# Editing a minibinder against a DUF2283 domain-containing protein

The target was the DUF2283 domain-containing protein from a Solirubrobacterales bacterium.

Target sequence: MSVTVADIEFAQHHYDDRGDVLYLSVDGYDGHAPSPHADATPEGHGIEWDDKWRVIAMTLVNFKWLIERDGELRITWPDGHVTRDEPFRVLAAAA

Starting binder sequence: MTLEELLEIMRDKLLEYGKAEEIVDKILDELLEEHEEELEEIVENIKKNPALLNKIVIFVMFIASLIDIGGSSIDIQRIIDFAKYFFGVNQ

Computed backbone of the complex, before any changes:
């Protein structure tokens, strides 16, 4: 089942409950593979892009902890815009 | 690239991100003492696929985030488990 974050559709998601990390990846991306570009947000989350600067993966750290603390999961993107996406609370409840 | 170089990159970035030197050194020392073989496998993977080093910032920020919420009581196994998954090291 796919998950949409900031209008990006991720074909795959995996929550590691021991690490409290939600991994998101687009169709056709092996989340273990090298990425041409990677960065971390101020919140500590990872973003990976392909060689054409399309987002291919995200690593959302302290996922349930942050939702419990803040009521939402804030992502500050490199261009400065912020998303506060409602679907994360649903994913946290289902995980 | 060597394991010593990887650890120094990680140390430098954690300090740049404002984490206490005492805590950073404790974590890196424990990783080396308990998980040297896994760290060497990560180094070998980066040597085979240098673009994997681009992802080091995410690994460092994962550690930094654990320090922020857990302080000095960090579960080292969580750190190495994340790194093995993230850098494609098979168990």
């Amino acid at each position: 089942m796919s998950v949409t974050v900031a209008d990006i559709e991720f074909a795959q998601h995996h929550y590691d409950d021991r690490g409290d990390v939600l991994y998101l990846s687009v169709d056709g991306y092996d989340g273990h593979a090298p990425s041409p570009h990677a960065d971390a947000t101020p919140e500590g989350h990872g973003i990976e892009w392909d060689d054409k600067w399309r987002v291919i993966a995200m690593t959302l750290v302290n996922f349930k902890w942050l939702i419990e603390r803040d009521g939402e999961l804030r992502i500050t993107w490199p261009d400065g815009h912020v998303t506060r996406d409602e679907p994360f609370r649903v994913l946290a409840a289902a995980a | 690239m060597t394991l010593e170089e990887l650890l120094e990159i990680m140390r430098d970035k954690l300090l740049e991100y404002g984490k206490a030197e005492e805590i950073v050194d404790k974590i890196l020392d424990e990783l080396l003492e308990e998980h040297e073989e896994e760290l060497e496998e990560i180094v070998e993977n980066i040597k085979k696929n240098p673009a994997l080093l681009n992802k080091i910032v995410i690994f460092v920020m994962f550690i930094a985030s654990l320090i922020d919420i857990g302080g000095s009581s960090i579960d080292i196994q969580r750190i190495i488990d994340f790194a093995k998954y993230f850098f494609g090291v098979n168990q």

Every structure and binding outcome described here was computed rather than measured.

## Step 1: Y85R

Predicted affinity after Y85R, in binder helix 4, stood below that of the starting design, which remained the baseline. The tyrosine had rested against target Y23 and H32 and made a backbone hydrogen bond to H32. Arginine kept only Y23, and binder K55 and I58 lost their packing against target E48 and T59, respectively. A flexible, charged chain was probably a poor substitute for the ring.

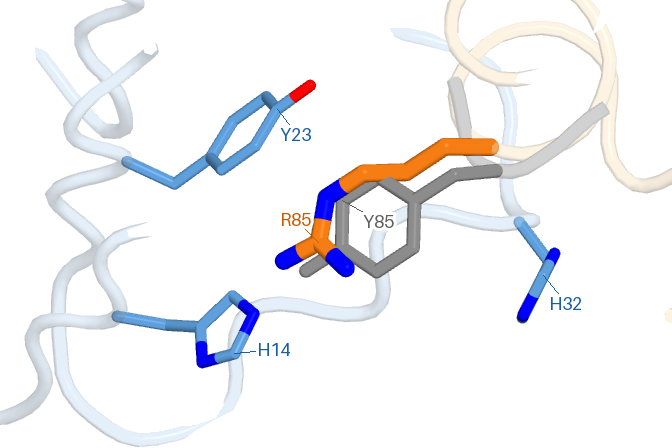
Y85R beside target H14, Y23 and H32, with the old side chain in gray, the new one in orange and target residues in blue. Only one of the repeated predictions is pictured each time, with dashes for its possible hydrogen bonds; only those that persist from model to model count as bonds in the text.

## Step 2: S65Y

The S65Y variant, altered in helix 3, was predicted to bind far less tightly than the baseline. Serine had only grazed target E43, V61 and N62. Tyrosine settled against N62, but binder Y85 lost its hold on target H32. The bulky ring may have displaced the binder enough to disturb another part of the interface.

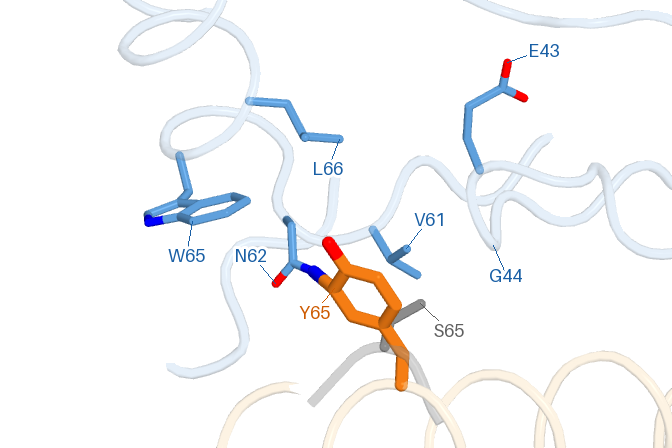
S65Y among target E43, V61, N62 and W65.

## Step 3: N54F

The N54F variant showed poorer predicted binding. From helix 3, the asparagine had hydrogen-bonded to the target backbone at S35 and P36. Phenylalanine, which has no polar group to offer, merely brushed that loop, and binder K55 stopped packing against target E48. The exposed backbone apparently needed a hydrogen-bonding partner more than hydrophobic cover.

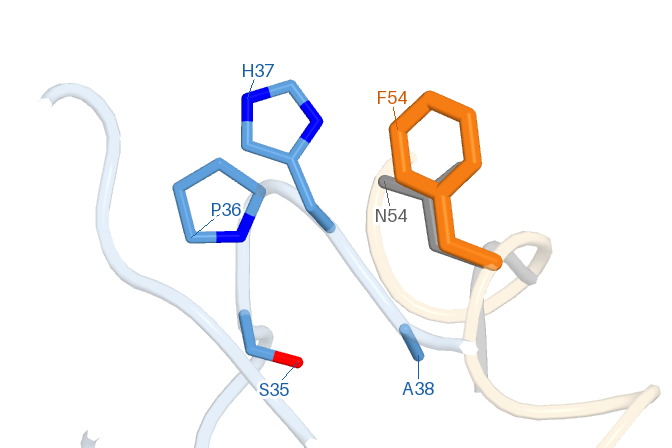
N54F beside target S35, P36, H37 and A38.

## Step 4: I58T

Computed affinity after I58T fell far below the baseline. This helix 3 isoleucine had lain across target strand residues A38, G46, E48 and T59. With the smaller, more polar threonine, the binder could not be placed reliably on the target. That left no new contacts to interpret, but suggested that I58 was a hydrophobic anchor.

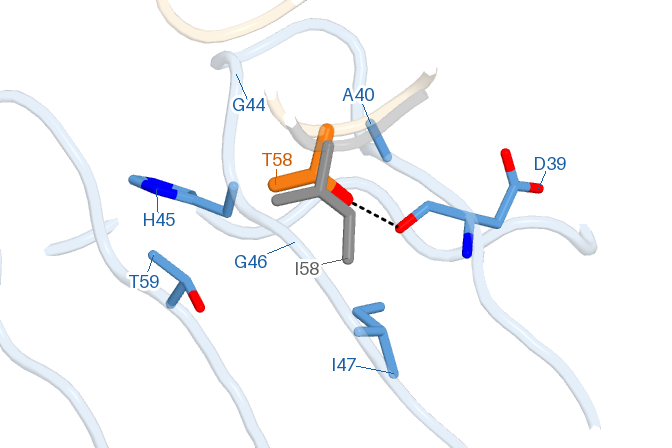
I58T with target residues including A40, G46, I47 and T59.

## Step 5: N49D

With N49D, in a binder loop, the design was predicted to bind much more weakly than the baseline. Both side chains leaned on target P34, and the only contact lost was the packing of binder K55 against target E48. The added negative charge may have been unwelcome on an acidic target, but the contacts did not explain so large a drop.

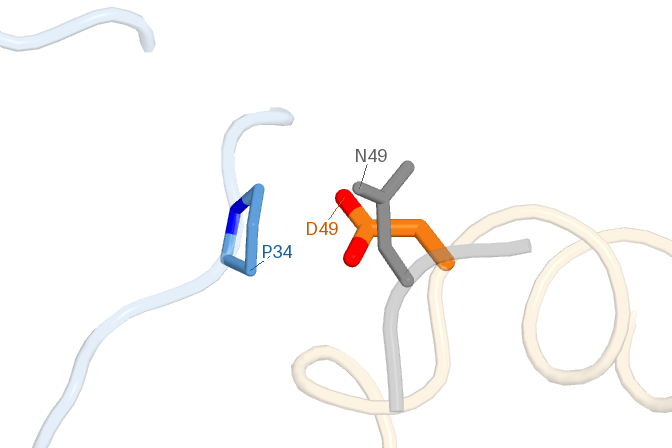
N49D next to target P34.

## Step 6: Y85F

The Y85F variant showed weaker modelled binding. Without the hydroxyl, the ring still met target Y23 but exchanged H32 for H14, and the backbone hydrogen bond to H32 disappeared. An aromatic ring alone seemed insufficient to seat this part of helix 4 as tyrosine did.

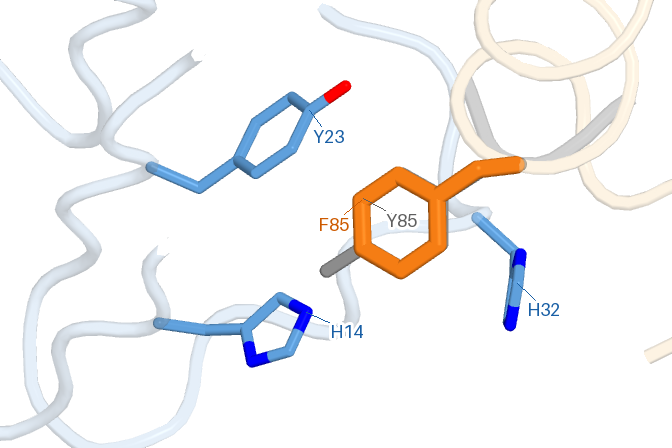
Y85F with target H14, Y23 and H32.

## Step 7: L52Y

Predicted affinity after L52Y, near the start of helix 3, rose above the baseline. Leucine had rested on target P34. Tyrosine covered both A33 and P34 and hydrogen-bonded to the backbone of target H32, plausibly because it combined a broad ring with a polar tip. Binder N54 also gained packing against target P36, although binder Y85 lost its backbone hydrogen bond to H32. L52Y was carried forward as the new baseline.

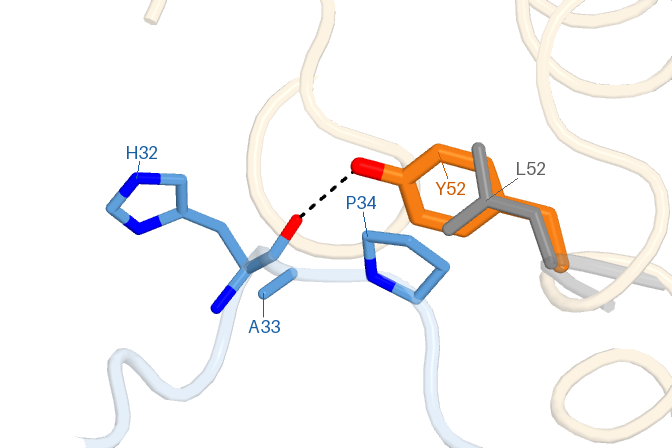
L52Y alongside target H32, A33 and P34.

## Step 8: K84D

The K84D variant was expected to bind less tightly than the L52Y baseline. Neither residue at this helix 4 position made a lasting contact with the target. Elsewhere, binder F86 gained packing against target E48, while binder N54 lost it against target P36. The charge reversal may have acted at a distance, since no direct contact accounted for the result.

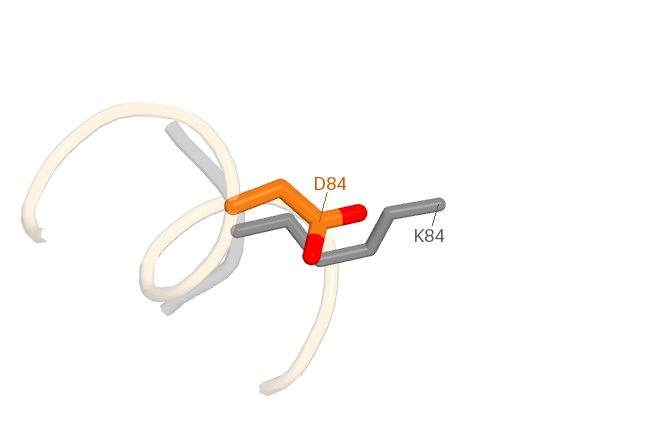
K84D, with no target residue near enough to be drawn.

## Step 9: M61K

The M61K variant showed far poorer predicted binding. Methionine had stretched from helix 3 over target A40 and G44, whereas lysine kept only A40. Binder A51 gained a contact with target P34, but binder N54 and Y85 no longer packed against target P36 and H32, respectively. Placing a charge against this small, uncharged patch was probably costly.

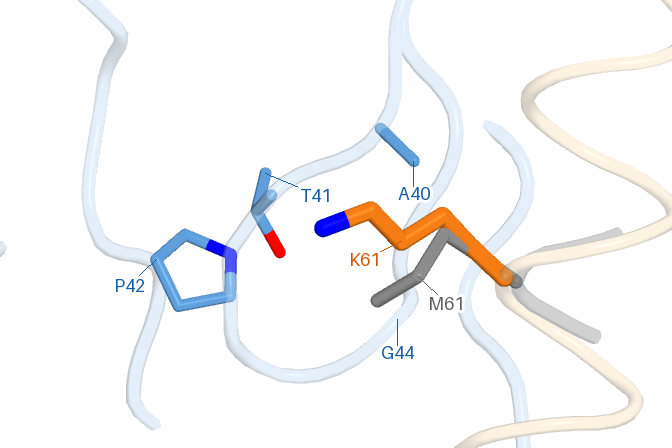
M61K near target A40, T41, P42 and G44.

## Step 10: S65T

Modelled affinity after S65T stood above the baseline. Where serine had made only glancing contact, threonine formed a hydrogen bond to target N62, with no changes elsewhere. Its extra methyl group may have oriented the hydroxyl without the disruptive bulk of the tyrosine in step 2. The baseline became L52Y/S65T.

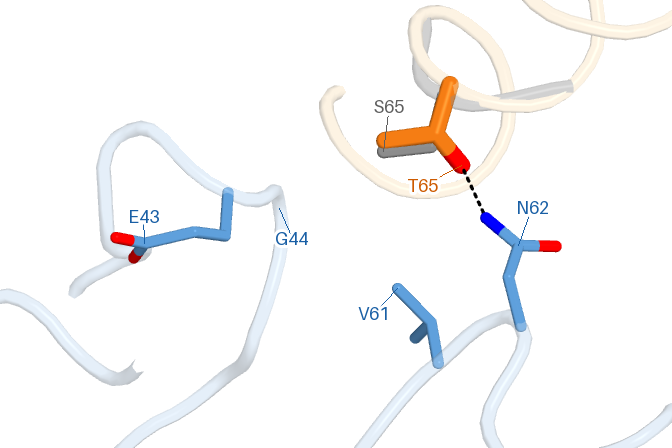
S65T with target E43, G44, V61 and N62.

## Step 11: K55I

The K55I variant was predicted to bind far less tightly than the baseline. This helix 3 lysine had hydrogen-bonded to the target backbone at G31 and A33, and had lain against target E48, forming a salt bridge with it. The variant yielded no trustworthy bound arrangement, most likely because isoleucine could replace none of the polar links joining the target's loop and strand to the binder.

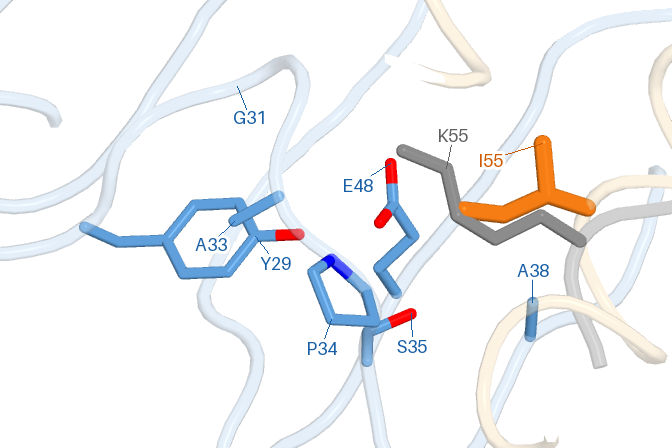
K55I, with the variant laid onto the earlier design's pose, near target G31, A33, P34 and E48.

## Step 12: Y85L

The Y85L variant showed much poorer computed binding. Leucine kept target Y23 but met D16 in place of H32. Packing was also lost between binder N54 and target P36, binder F62 and target V21, and binder F82 and target Y23. The shorter side chain seemed to loosen the fit well beyond its own site.

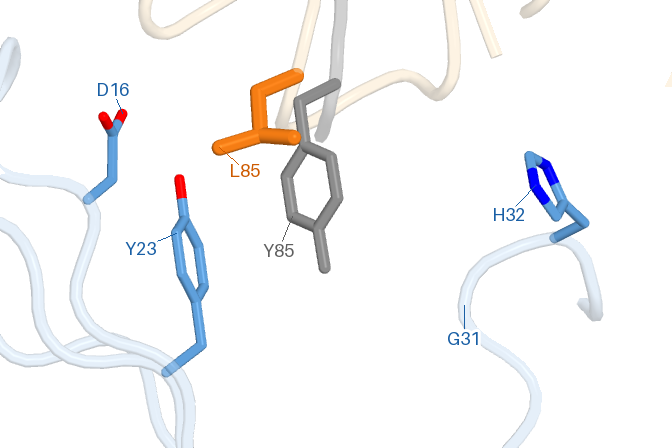
Y85L among target D16, Y23, G31 and H32.

## Step 13: F86H

Predicted affinity after F86H, in helix 4, exceeded the baseline. Phenylalanine had only skimmed the target, while histidine both pressed against target T59 and hydrogen-bonded to it. A smaller, polar ring probably suited the threonine's hydroxyl better.

Binder R78 and F82 also gained packing against target R18 and V61, respectively. Set against these gains, binder D81 lost its salt bridge with target R18 and came close to the like-charged target D16, and binder N54 lost packing against target P36. The baseline became L52Y/S65T/F86H.

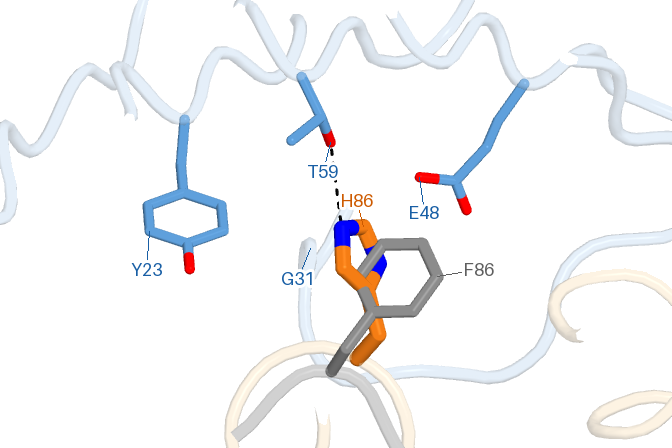
F86H with target Y23, G31, E48 and T59.

## Step 14: Q91N

The Q91N variant was predicted to bind about as tightly as the baseline and was not kept. At the binder's C-terminus, glutamine had touched target H32 and hydrogen-bonded to it, while the shorter asparagine found no stable partner. Those contacts apparently contributed little, as is common at a mobile chain end.

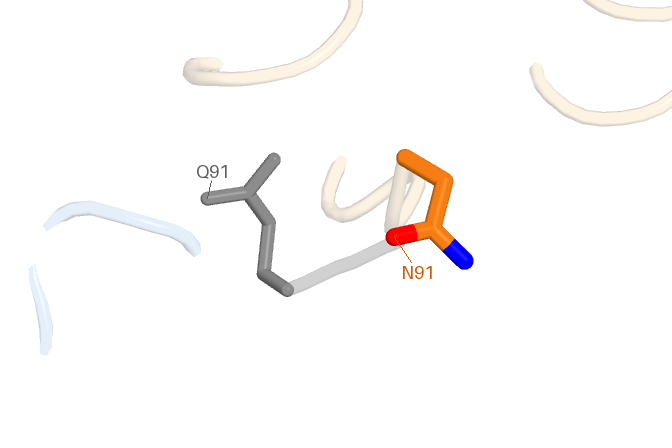
Q91N, with the old binder laid onto the new pose and no target residue close enough to be drawn.

## Step 15: A51K

The A51K variant showed essentially unchanged predicted binding, so the baseline retained alanine. At the start of helix 3, alanine had lightly touched target P34 and S35. Lysine also reached P36 and the target's own D51, but only faintly and without forming a salt bridge. The position seemed too peripheral for the added charge to matter.

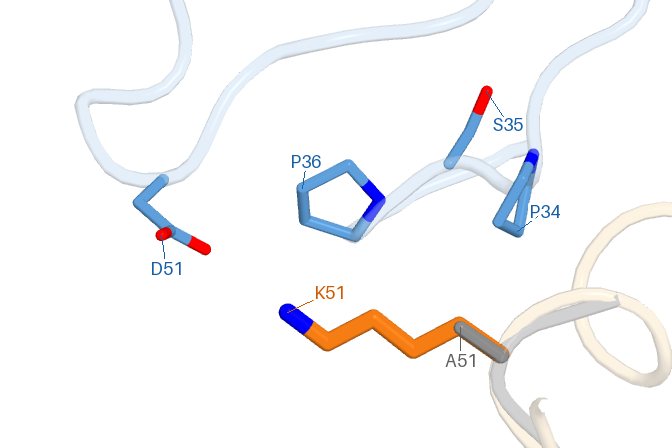
Binder edit A51K near target P34, S35, P36 and D51.

## Step 16: K55E

Computed affinity after K55E stood far below the baseline. As with isoleucine, no dependable placement of the binder emerged. Glutamate could not donate the lysine's hydrogen bonds to the backbone of target G31 and A33, and would be expected to repel target E48. Taken together, the edits at this position suggested a need for a positively charged hydrogen-bond donor.

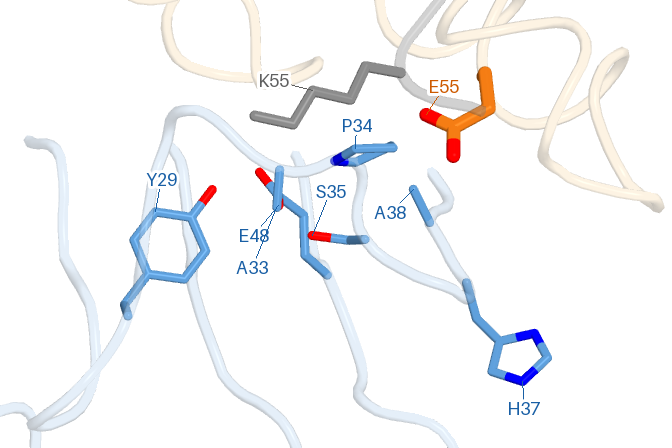
K55E with target residues including A33, P34, S35 and E48.

## Step 17: Y85L

Made this time on L52Y/S65T/F86H, the Y85L variant was predicted to bind less tightly than the baseline. Leucine preserved the packing against target Y23 and H32 and the backbone hydrogen bond to H32, which this baseline had regained, but it lost target G31. The milder penalty than in step 12 may have reflected the rest of the interface staying in place. Tyrosine still appeared to fill the site better.

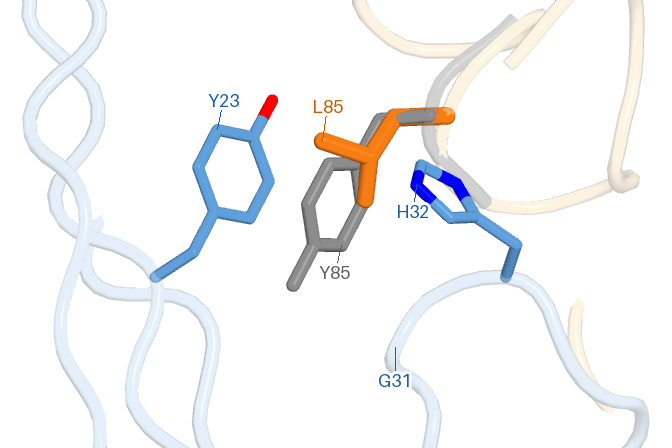
Y85L beside target Y23, G31 and H32.

## The resulting design

The best design overall was L52Y/S65T/F86H. It was predicted to bind far better than the starting design, and its interface was modelled with confidence.

Final binder sequence: MTLEELLEIMRDKLLEYGKAEEIVDKILDELLEEHEEELEEIVENIKKNPAYLNKIVIFVMFIATLIDIGGSSIDIQRIIDFAKYHFGVNQ

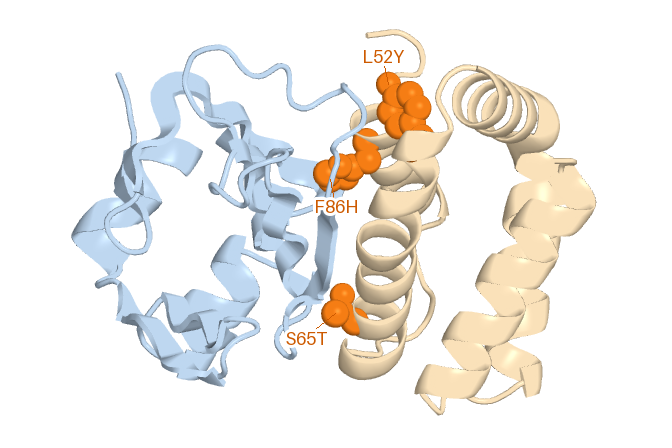
The whole final complex, with the target in pale blue, the binder in pale orange and the side chains that differ from the start as orange spheres.

## What the predictions favored against this target

On binder helix 3, the predictions favored hydrophobic side chains at I58 and M61, covering target A38, A40, G44 and G46. Beside them, the target loop from G31 to P36 called for partners for its backbone: tyrosine at binder position 52, asparagine at 54 and lysine at 55, which also paired with target E48. At binder position 65, the compact, polar threonine was preferred opposite target N62.

On helix 4, they favored tyrosine at 85, between target Y23 and H32, over arginine, phenylalanine or leucine, and histidine at 86 against target T59. Binder F62, I69 and F82 supplied further hydrophobic contacts, though no edit tested them. Each retained edit added a hydrogen bond at a position that already lay against the target.

The predictions most strongly disfavored replacing binder K55, putting threonine at 58 or lysine at 61, a bulky ring at 65, aspartate at 49 and, on one baseline, leucine at 85. Every edit that introduced an acidic residue lowered predicted affinity, even at position 84, which had no stable target contact. The edits at peripheral positions 51 and 91 made little difference.